# Fitting a minibinder to a Pseudomonas rhodanese domain

On one face of a rhodanese domain-containing protein from Pseudomonas, a strand and a helix form a patch rich in valine and leucine, next to a more polar stretch of helix and loop. This is the surface covered by a helical minibinder of 72 residues.

Target sequence: MRQWIALGILACSFTAQAGEVEQAVAVAALKEGKLAVDVRSQTEYDAGTVLNAVRVEDARLVNQLKQVLADRNSVFVIFSSSNEKASRAQDKLRQAGYFSVINGGNYEELHNALYDITDDPAE

Starting binder: YPGETPSERERRLEERAPAITGAKLFLLANEGESVATKLRRAKKAYRRFKADGMTEYTKVWGELVRKLEAQL

A model of the two together, with the target as the first chain:
């Protein structure tokens, strides 16, 4: 006996909430080699970014990812200049079917988590 | 590769896939830029990957840099 009919209705009601920043998950994913997508301005990206990051303009994000990333279950990190902007980008990707995107939050905190902690010698 | 176990091969290929996706996304996102600008940006990313020990990213983006250099 399955409860699929009852569960399907509730899931859509909560998509309005902005996605949550998952910094520890994002850091782990990036250290594993997962792709990061930087949706900040070109000027911000040129001034510095995180490892694994490729810059994509926010307005073209969904269209360009669809052309490159056929597997909608792909795990990758998104981040922006603010936590809210990162969550909005995550929501757009989820609406397009990319449910495995990880919200890395704002650049400054993500960068600090990656580089201030990662000064260990090579393994 | 020689001496590589099947498990090591699978893990290596899984790490390489996101690097290739990133290179493709880079080219698409920068398609309106000059080859010189693409090369400068790709080299900067390559140096970042190398400095951080990202072996598969470094290999993939090294190939990208060489391909862009050939277009000059």
């Amino acid at each position: 006996m399955r409860q699929w009919i009852a569960l399907g209705i509730l899931a859509c009601s909560f998509t309005a909430q902005a996605g949550e920043v998952e910094q520890a998950v994002a850091v782990a994913a990036l250290k594993e080699g997962k792709l990061a997508v930087d949706v900040r301005s070109q000027t911000e990206y040129d001034a510095g970014t995180v490892l694994n990051a490729v810059r994509v303009e926010d307005a073209r994000l969904v269209n360009q990812l669809k052309q490159v990333l056929a597997d909608r279950n792909s795990v990758f990190v998104i981040f922006s200049s603010s936590n809210e902007k990162a969550s909005r980008a995550q929501d757009k990707l989820r609406q397009a079917g990319y449910f495995s995107v990880i919200n890395g939050g704002n650049y400054e905190e993500l960068h600090n988590a990656l580089y201030d902690i990662t000064d260990d010698p090579a393994e | 590769y020689p001496g590589e176990t099947p498990s090591e091969r699978e893990r290596r290929l899984e790490e390489r896939a996101p690097a290739i996706t990133g290179a493709k996304l880079f080219l698409l996102a920068n398609e309106g830029e000059s080859v010189a600008t693409k090369l400068r940006r790709a080299k900067k990313a390559y140096r970042r990957f190398k400095a951080d020990g990202m072996t598969e990213y470094t290999k993939v983006w090294g190939e990208l840099v060489r391909k862009l250099e050939a277009q000059l």

All structures and changes in binding described here come from prediction, not measurement. Each mutant is made from the best design so far and compared with it. Target residues are labelled as such, and all others belong to the binder.

## Helix 1 and the middle of helix 2

Problem: What does Phe26Ile do in helix 1?

Solution: Predicted binding is far weaker. Phe26 only grazes target Val54, yet with isoleucine the binder can no longer be placed reliably on the target. So small a contact does not explain the loss, though the ring may support the binder's own fold.

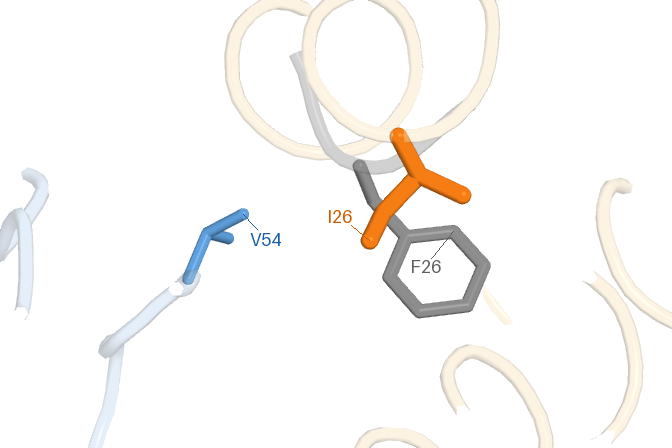
Phe26Ile beside target Val54, with the old side chain in gray, the new one in orange and the target residue in blue. In every panel, a dashed line is a polar contact in that particular model; some don't hold up in repeat predictions, and the text doesn't count them.

Problem: How does Arg41Ile, which removes a charge from helix 2, fare?

Solution: It ranks about the same and is not kept. Arginine rests against target Gln42, whereas isoleucine just brushes target Gln42, Tyr45 and Asp46. Elsewhere, Ala29 meets target Val56 and Arg40 forms a salt bridge with target Asp46, perhaps making up the difference.

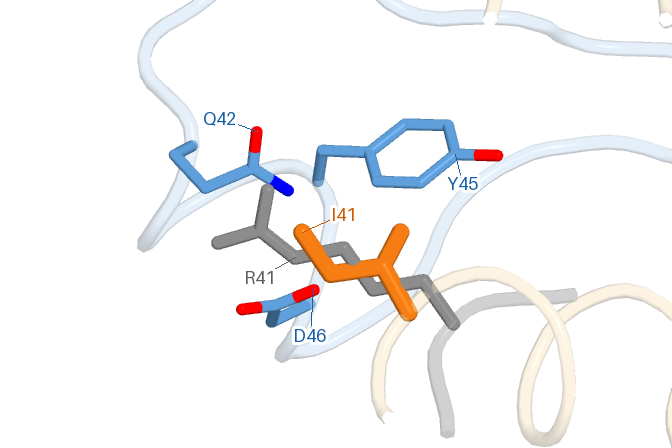
Arg41Ile with target Gln42, Tyr45 and Asp46.

Problem: One turn along, what comes of Lys44Leu?

Solution: Predicted binding is far stronger, and this mutant becomes the best design so far. Lysine's hydrogen bond to the backbone of target Asp46 gives way to leucine packing against that residue. Arg48 gains hydrogen bonds to the backbone of target Tyr45 and Asp46, and Asp52 settles against target Tyr115.

Leucine's side chain cannot donate a hydrogen bond, so it may leave that backbone free for Arg48. The gain comes despite the loss of Leu25's contact with target Val54 and Glu31's salt bridge with target Arg60.

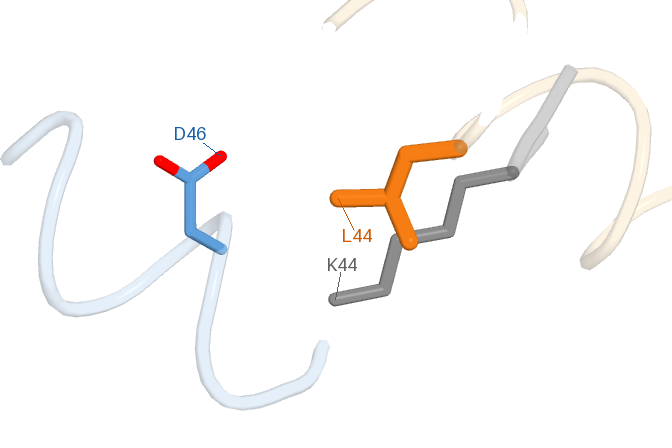
Lys44Leu next to target Asp46.

Problem: What happens when Ala45Ile adds bulk to helix 2?

Solution: The mutant ranks far worse. Alanine hardly reaches target Tyr45, while isoleucine packs against it, and Thr21 gains contact with target Val68. However, Pro18 loses target Lys34, Leu44 loses target Asp46, and Asp52 loses a hydrogen bond to target Tyr115. The branched side chain may shift how the whole binder sits, and alanine stays.

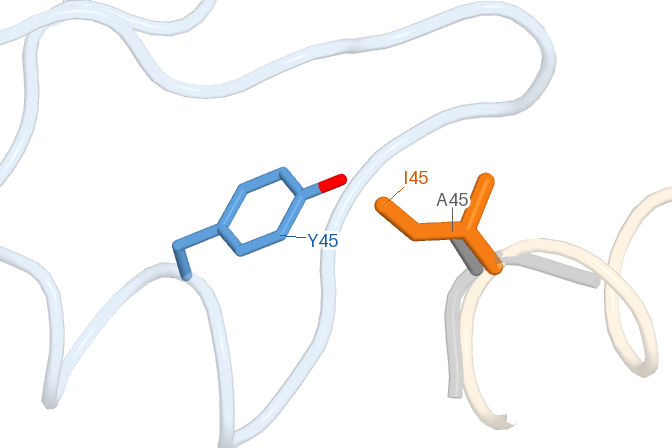
Ala45Ile beside target Tyr45.

## The end of helix 2 and the adjoining loop

Problem: How does Met54Arg affect the loop after helix 2?

Solution: Predicted binding is essentially unchanged, so methionine stays. Both side chains lie against target Leu51, and arginine adds hydrogen bonds to the backbone of target Leu30 and Lys31. Asp52 loses its packing with target Tyr115, which may cancel any benefit.

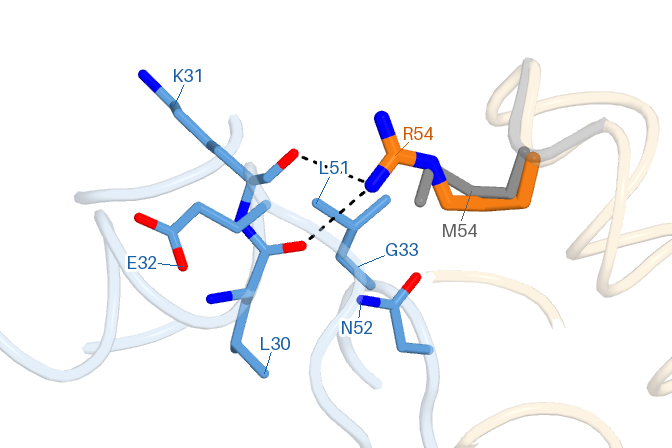
Met54Arg with target Leu30, Lys31, Leu51 and their neighbours.

Problem: What does an added hydroxyl, Phe49Tyr, do in helix 2?

Solution: The two designs are level by the score, and phenylalanine remains. The ring still sits against target Asn52 and now hydrogen-bonds to the backbone of target Ala53, while Thr21 and Tyr57 gain packing with target Leu35. The new bond may only repay the cost of taking the hydroxyl out of water.

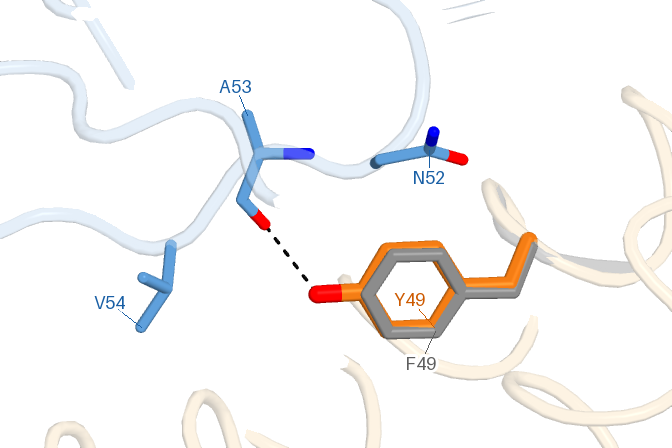
Phe49Tyr alongside target Asn52, Ala53 and Val54.

Problem: What follows from Arg48Val, a short hydrophobic replacement in helix 2?

Solution: It is predicted to impair binding severely and is dropped. Arginine hydrogen-bonds to the backbone of target Tyr45 and Asp46 and leans on target Thr49. Valine makes neither bond and merely skims target Thr49, Val50 and Leu51. New contacts, Leu25 with target Val54 and a hydrogen bond from Arg41 to target Gln42, do not compensate.

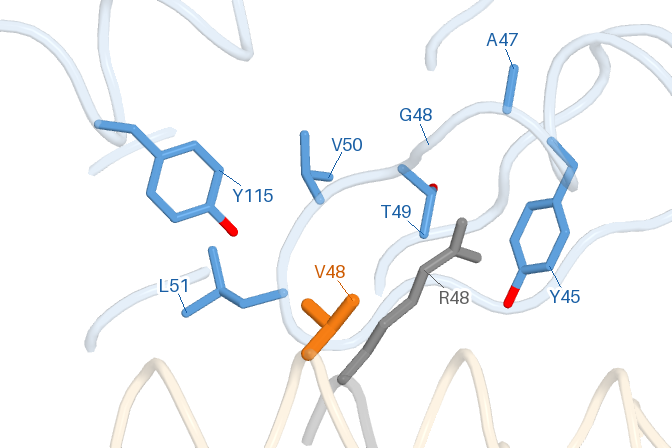
Arg48Val with target residues including Tyr45, Thr49, Val50 and Leu51.

Problem: And if Arg48Asp reverses the charge there?

Solution: This mutant ranks worse, so arginine stays. Aspartate holds no lasting contact with the target, although Leu25 regains target Val54. Both replacements lack arginine's reach and hydrogen-bond donors, which probably explains why both fall behind.

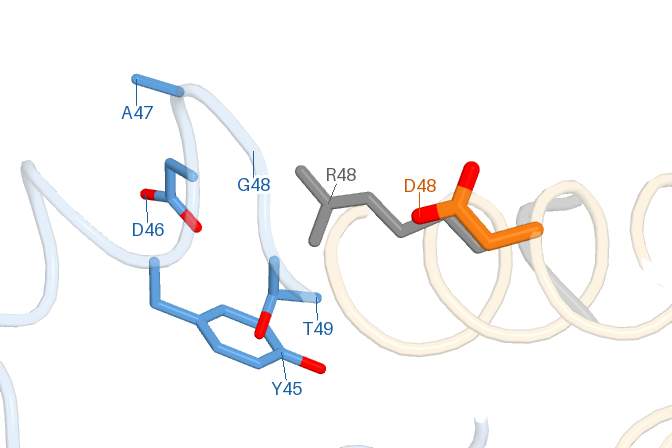
Arg48Asp with the target stretch from Tyr45 to Thr49.

## Helix 1 and the hydrophobic patch

Problem: What is the effect of Leu25His in helix 1?

Solution: The mutant is far inferior by the score and is discarded. Leucine nestles among target Val56, Gln64, Leu65 and Val68, but histidine yields no dependable bound arrangement. A flat, polar ring is probably a poor match for this largely oily site.

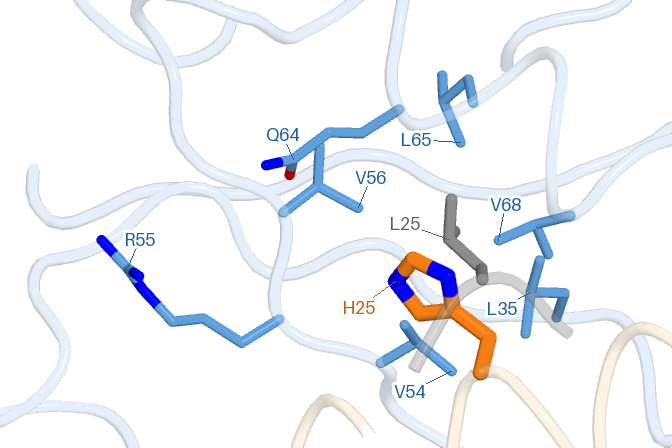
Leu25His amid target residues including Val56, Gln64, Leu65 and Val68.

Problem: Next door, how does Lys24Arg compare?

Solution: Predicted binding holds steady, and lysine is retained. Either side chain rests on target Val68, and arginine adds a hydrogen bond to its backbone. Competition from water may leave that bond with little net value.

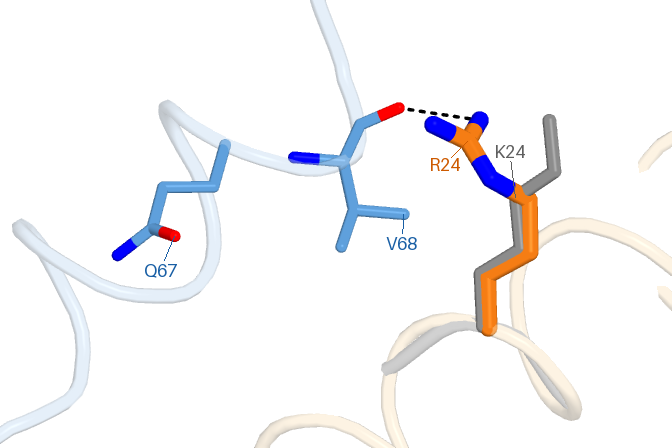
Lys24Arg near target Gln67 and Val68.

## Helix 2 opposite target Asp46

Problem: What does the charge reversal Arg41Glu bring?

Solution: Predicted binding is weaker, and the mutation is dropped. Where arginine packs against target Gln42, glutamate puts a negative charge near target Asp46. Leu44 also loses that aspartate, while Leu25 picks up target Val54. Since neutral isoleucine is tolerated at position 41 in the starting design, repulsion is a likelier cause than the missing arginine.

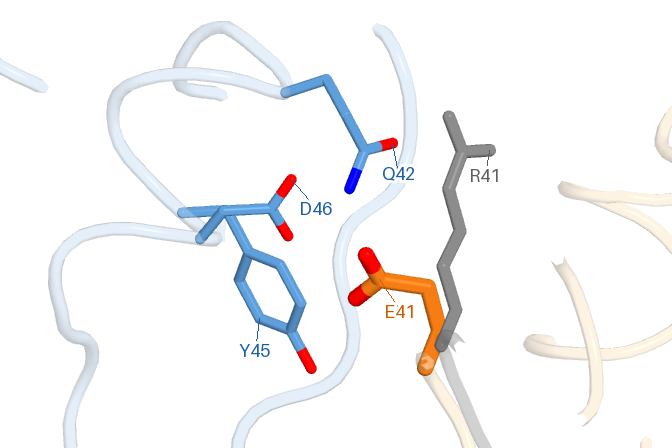
Arg41Glu with target Gln42, Tyr45 and Asp46.

Problem: How does a similar reversal one residue earlier, Arg40Asp, turn out?

Solution: It ranks about the same and is not adopted. Arg40 has only a glancing contact with target Asp46, and aspartate has no consistent partner, so it may sit too far away for repulsion to matter. Leu44 loses its packing with target Asp46 here too, suggesting that this contact alone is not decisive.

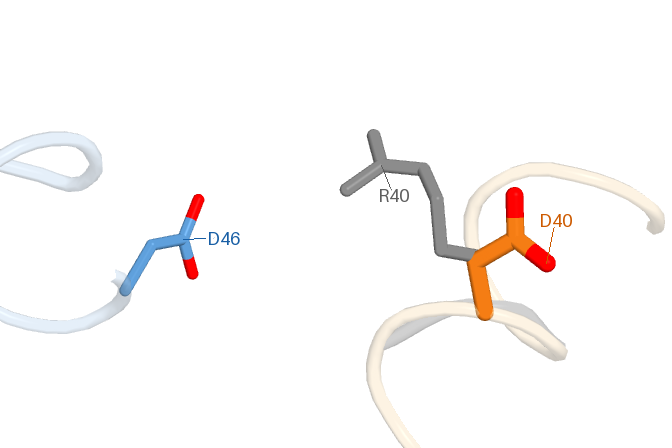
Arg40Asp and target Asp46.

Problem: What if Leu44Arg returns a positive charge to position 44?

Solution: Predicted binding is much weaker, so leucine stays. Arginine packs against target Asp46 and hydrogen-bonds to its backbone, while Arg48 loses its backbone bonds to target Tyr45 and Asp46. This echoes the original lysine: a donor at position 44 appears to compete with Arg48 for the same backbone.

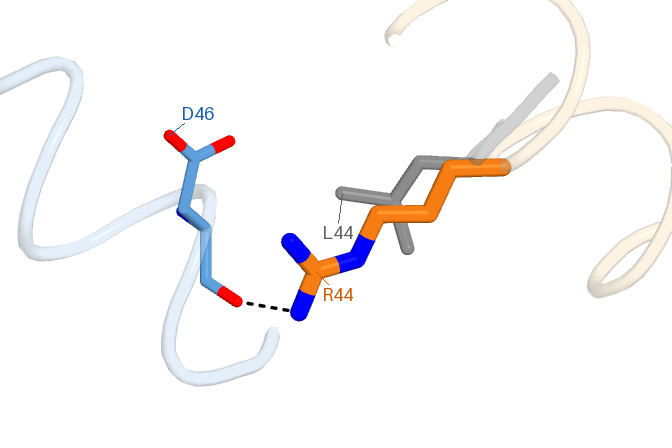
Leu44Arg next to target Asp46.

## Around the target's Gly33 loop and Val68

Problem: What does Pro18Ala change in helix 1?

Solution: It is predicted to improve binding, and it joins Lys44Leu in the best design so far. Proline packs against target Lys34 and Leu35, whereas alanine only lightly meets target Gly33 and Leu35, so the contacts do not explain the gain. Alanine may steady the helix by supplying the backbone NH that proline lacks.

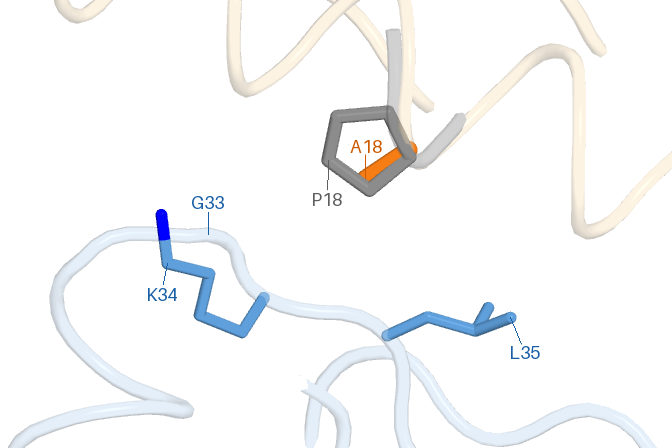
Pro18Ala beside target Gly33, Lys34 and Leu35.

Problem: With Ala18 in place, how does the loop mutation Met54Arg fare?

Solution: It again makes no real difference to the ranking and is left out. Arginine trades methionine's packing with target Leu51 for contact with target Lys31, and it hydrogen-bonds to target Asn52 and the backbone of target Leu30 and Lys31. Thr21 gains target Leu35, but Leu25, Asp52 and Tyr57 lose packing with target Gln64, Tyr115 and Gly33, respectively. The changes seem to balance.

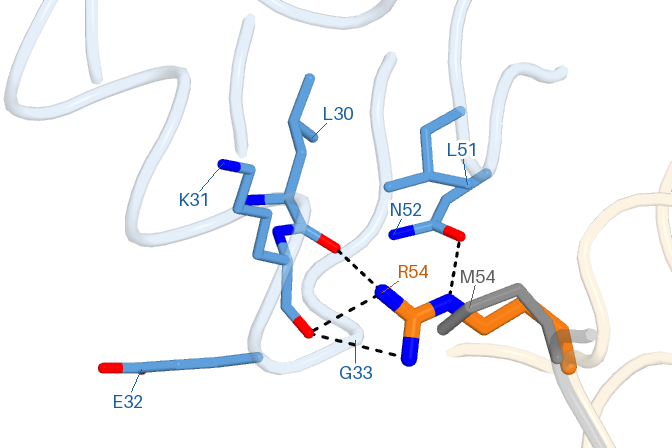
Met54Arg with target residues including Leu30, Lys31, Leu51 and Asn52.

Problem: And Lys24Arg, in the helix that now carries Ala18?

Solution: Predicted binding is comparable, so lysine stays. Arginine once more keeps the packing with target Val68 and adds a hydrogen bond to its backbone, with no evident benefit in either setting.

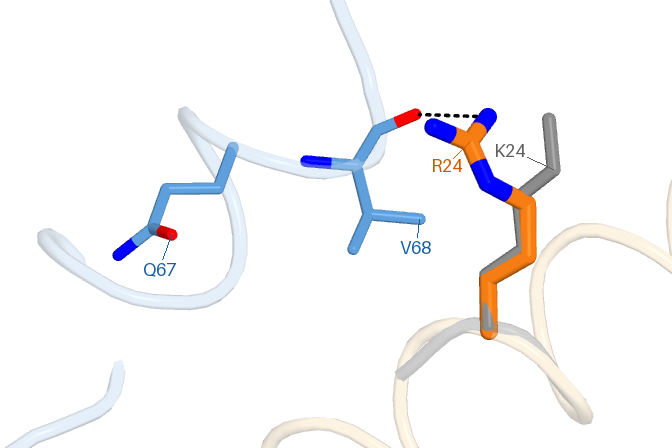
Lys24Arg beside target Gln67 and Val68.

## The whole interface

The best design overall carries Lys44Leu and Pro18Ala. It ranks far better than the start, and its interface is predicted with confidence.

Final binder: YPGETPSERERRLEERAAAITGAKLFLLANEGESVATKLRRAKLAYRRFKADGMTEYTKVWGELVRKLEAQL

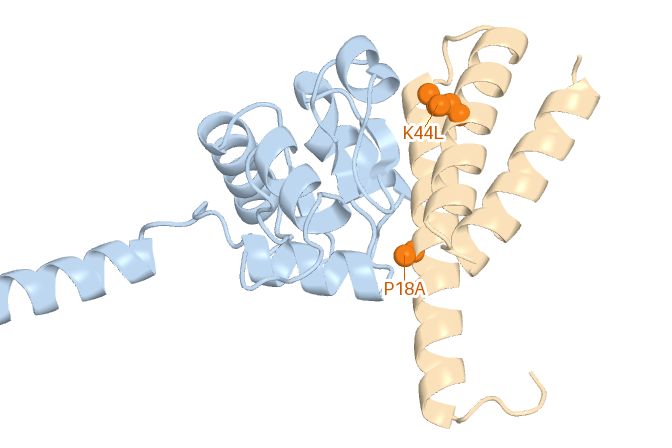
The final complex, with the target in pale blue, the binder in pale orange and the Pro18Ala and Lys44Leu side chains as orange spheres.

The predictions favor two anchors: an aliphatic Leu25 among target Val56, Leu65 and Val68, and a long hydrogen-bond donor, Arg48, reaching the backbone of target Tyr45 and Asp46. Around these, they prefer nonpolar leucine at position 44, small alanine at 45, phenylalanine over isoleucine at 26, and alanine over proline at 18. Leu28, Asp52, Tyr57 and Trp61 also line the modelled interface, and Glu14 forms a salt bridge with target Lys34, though no mutant tests them.

The changes to avoid are a polar ring at position 25, a short side chain at 48, lysine or arginine at 44, added bulk at 45 and a negative charge at 41. Extra hydrogen bonds from positions 24, 49 and 54 leave predicted binding about where it is, so the predictions favor protecting the two anchors over adding contacts around them.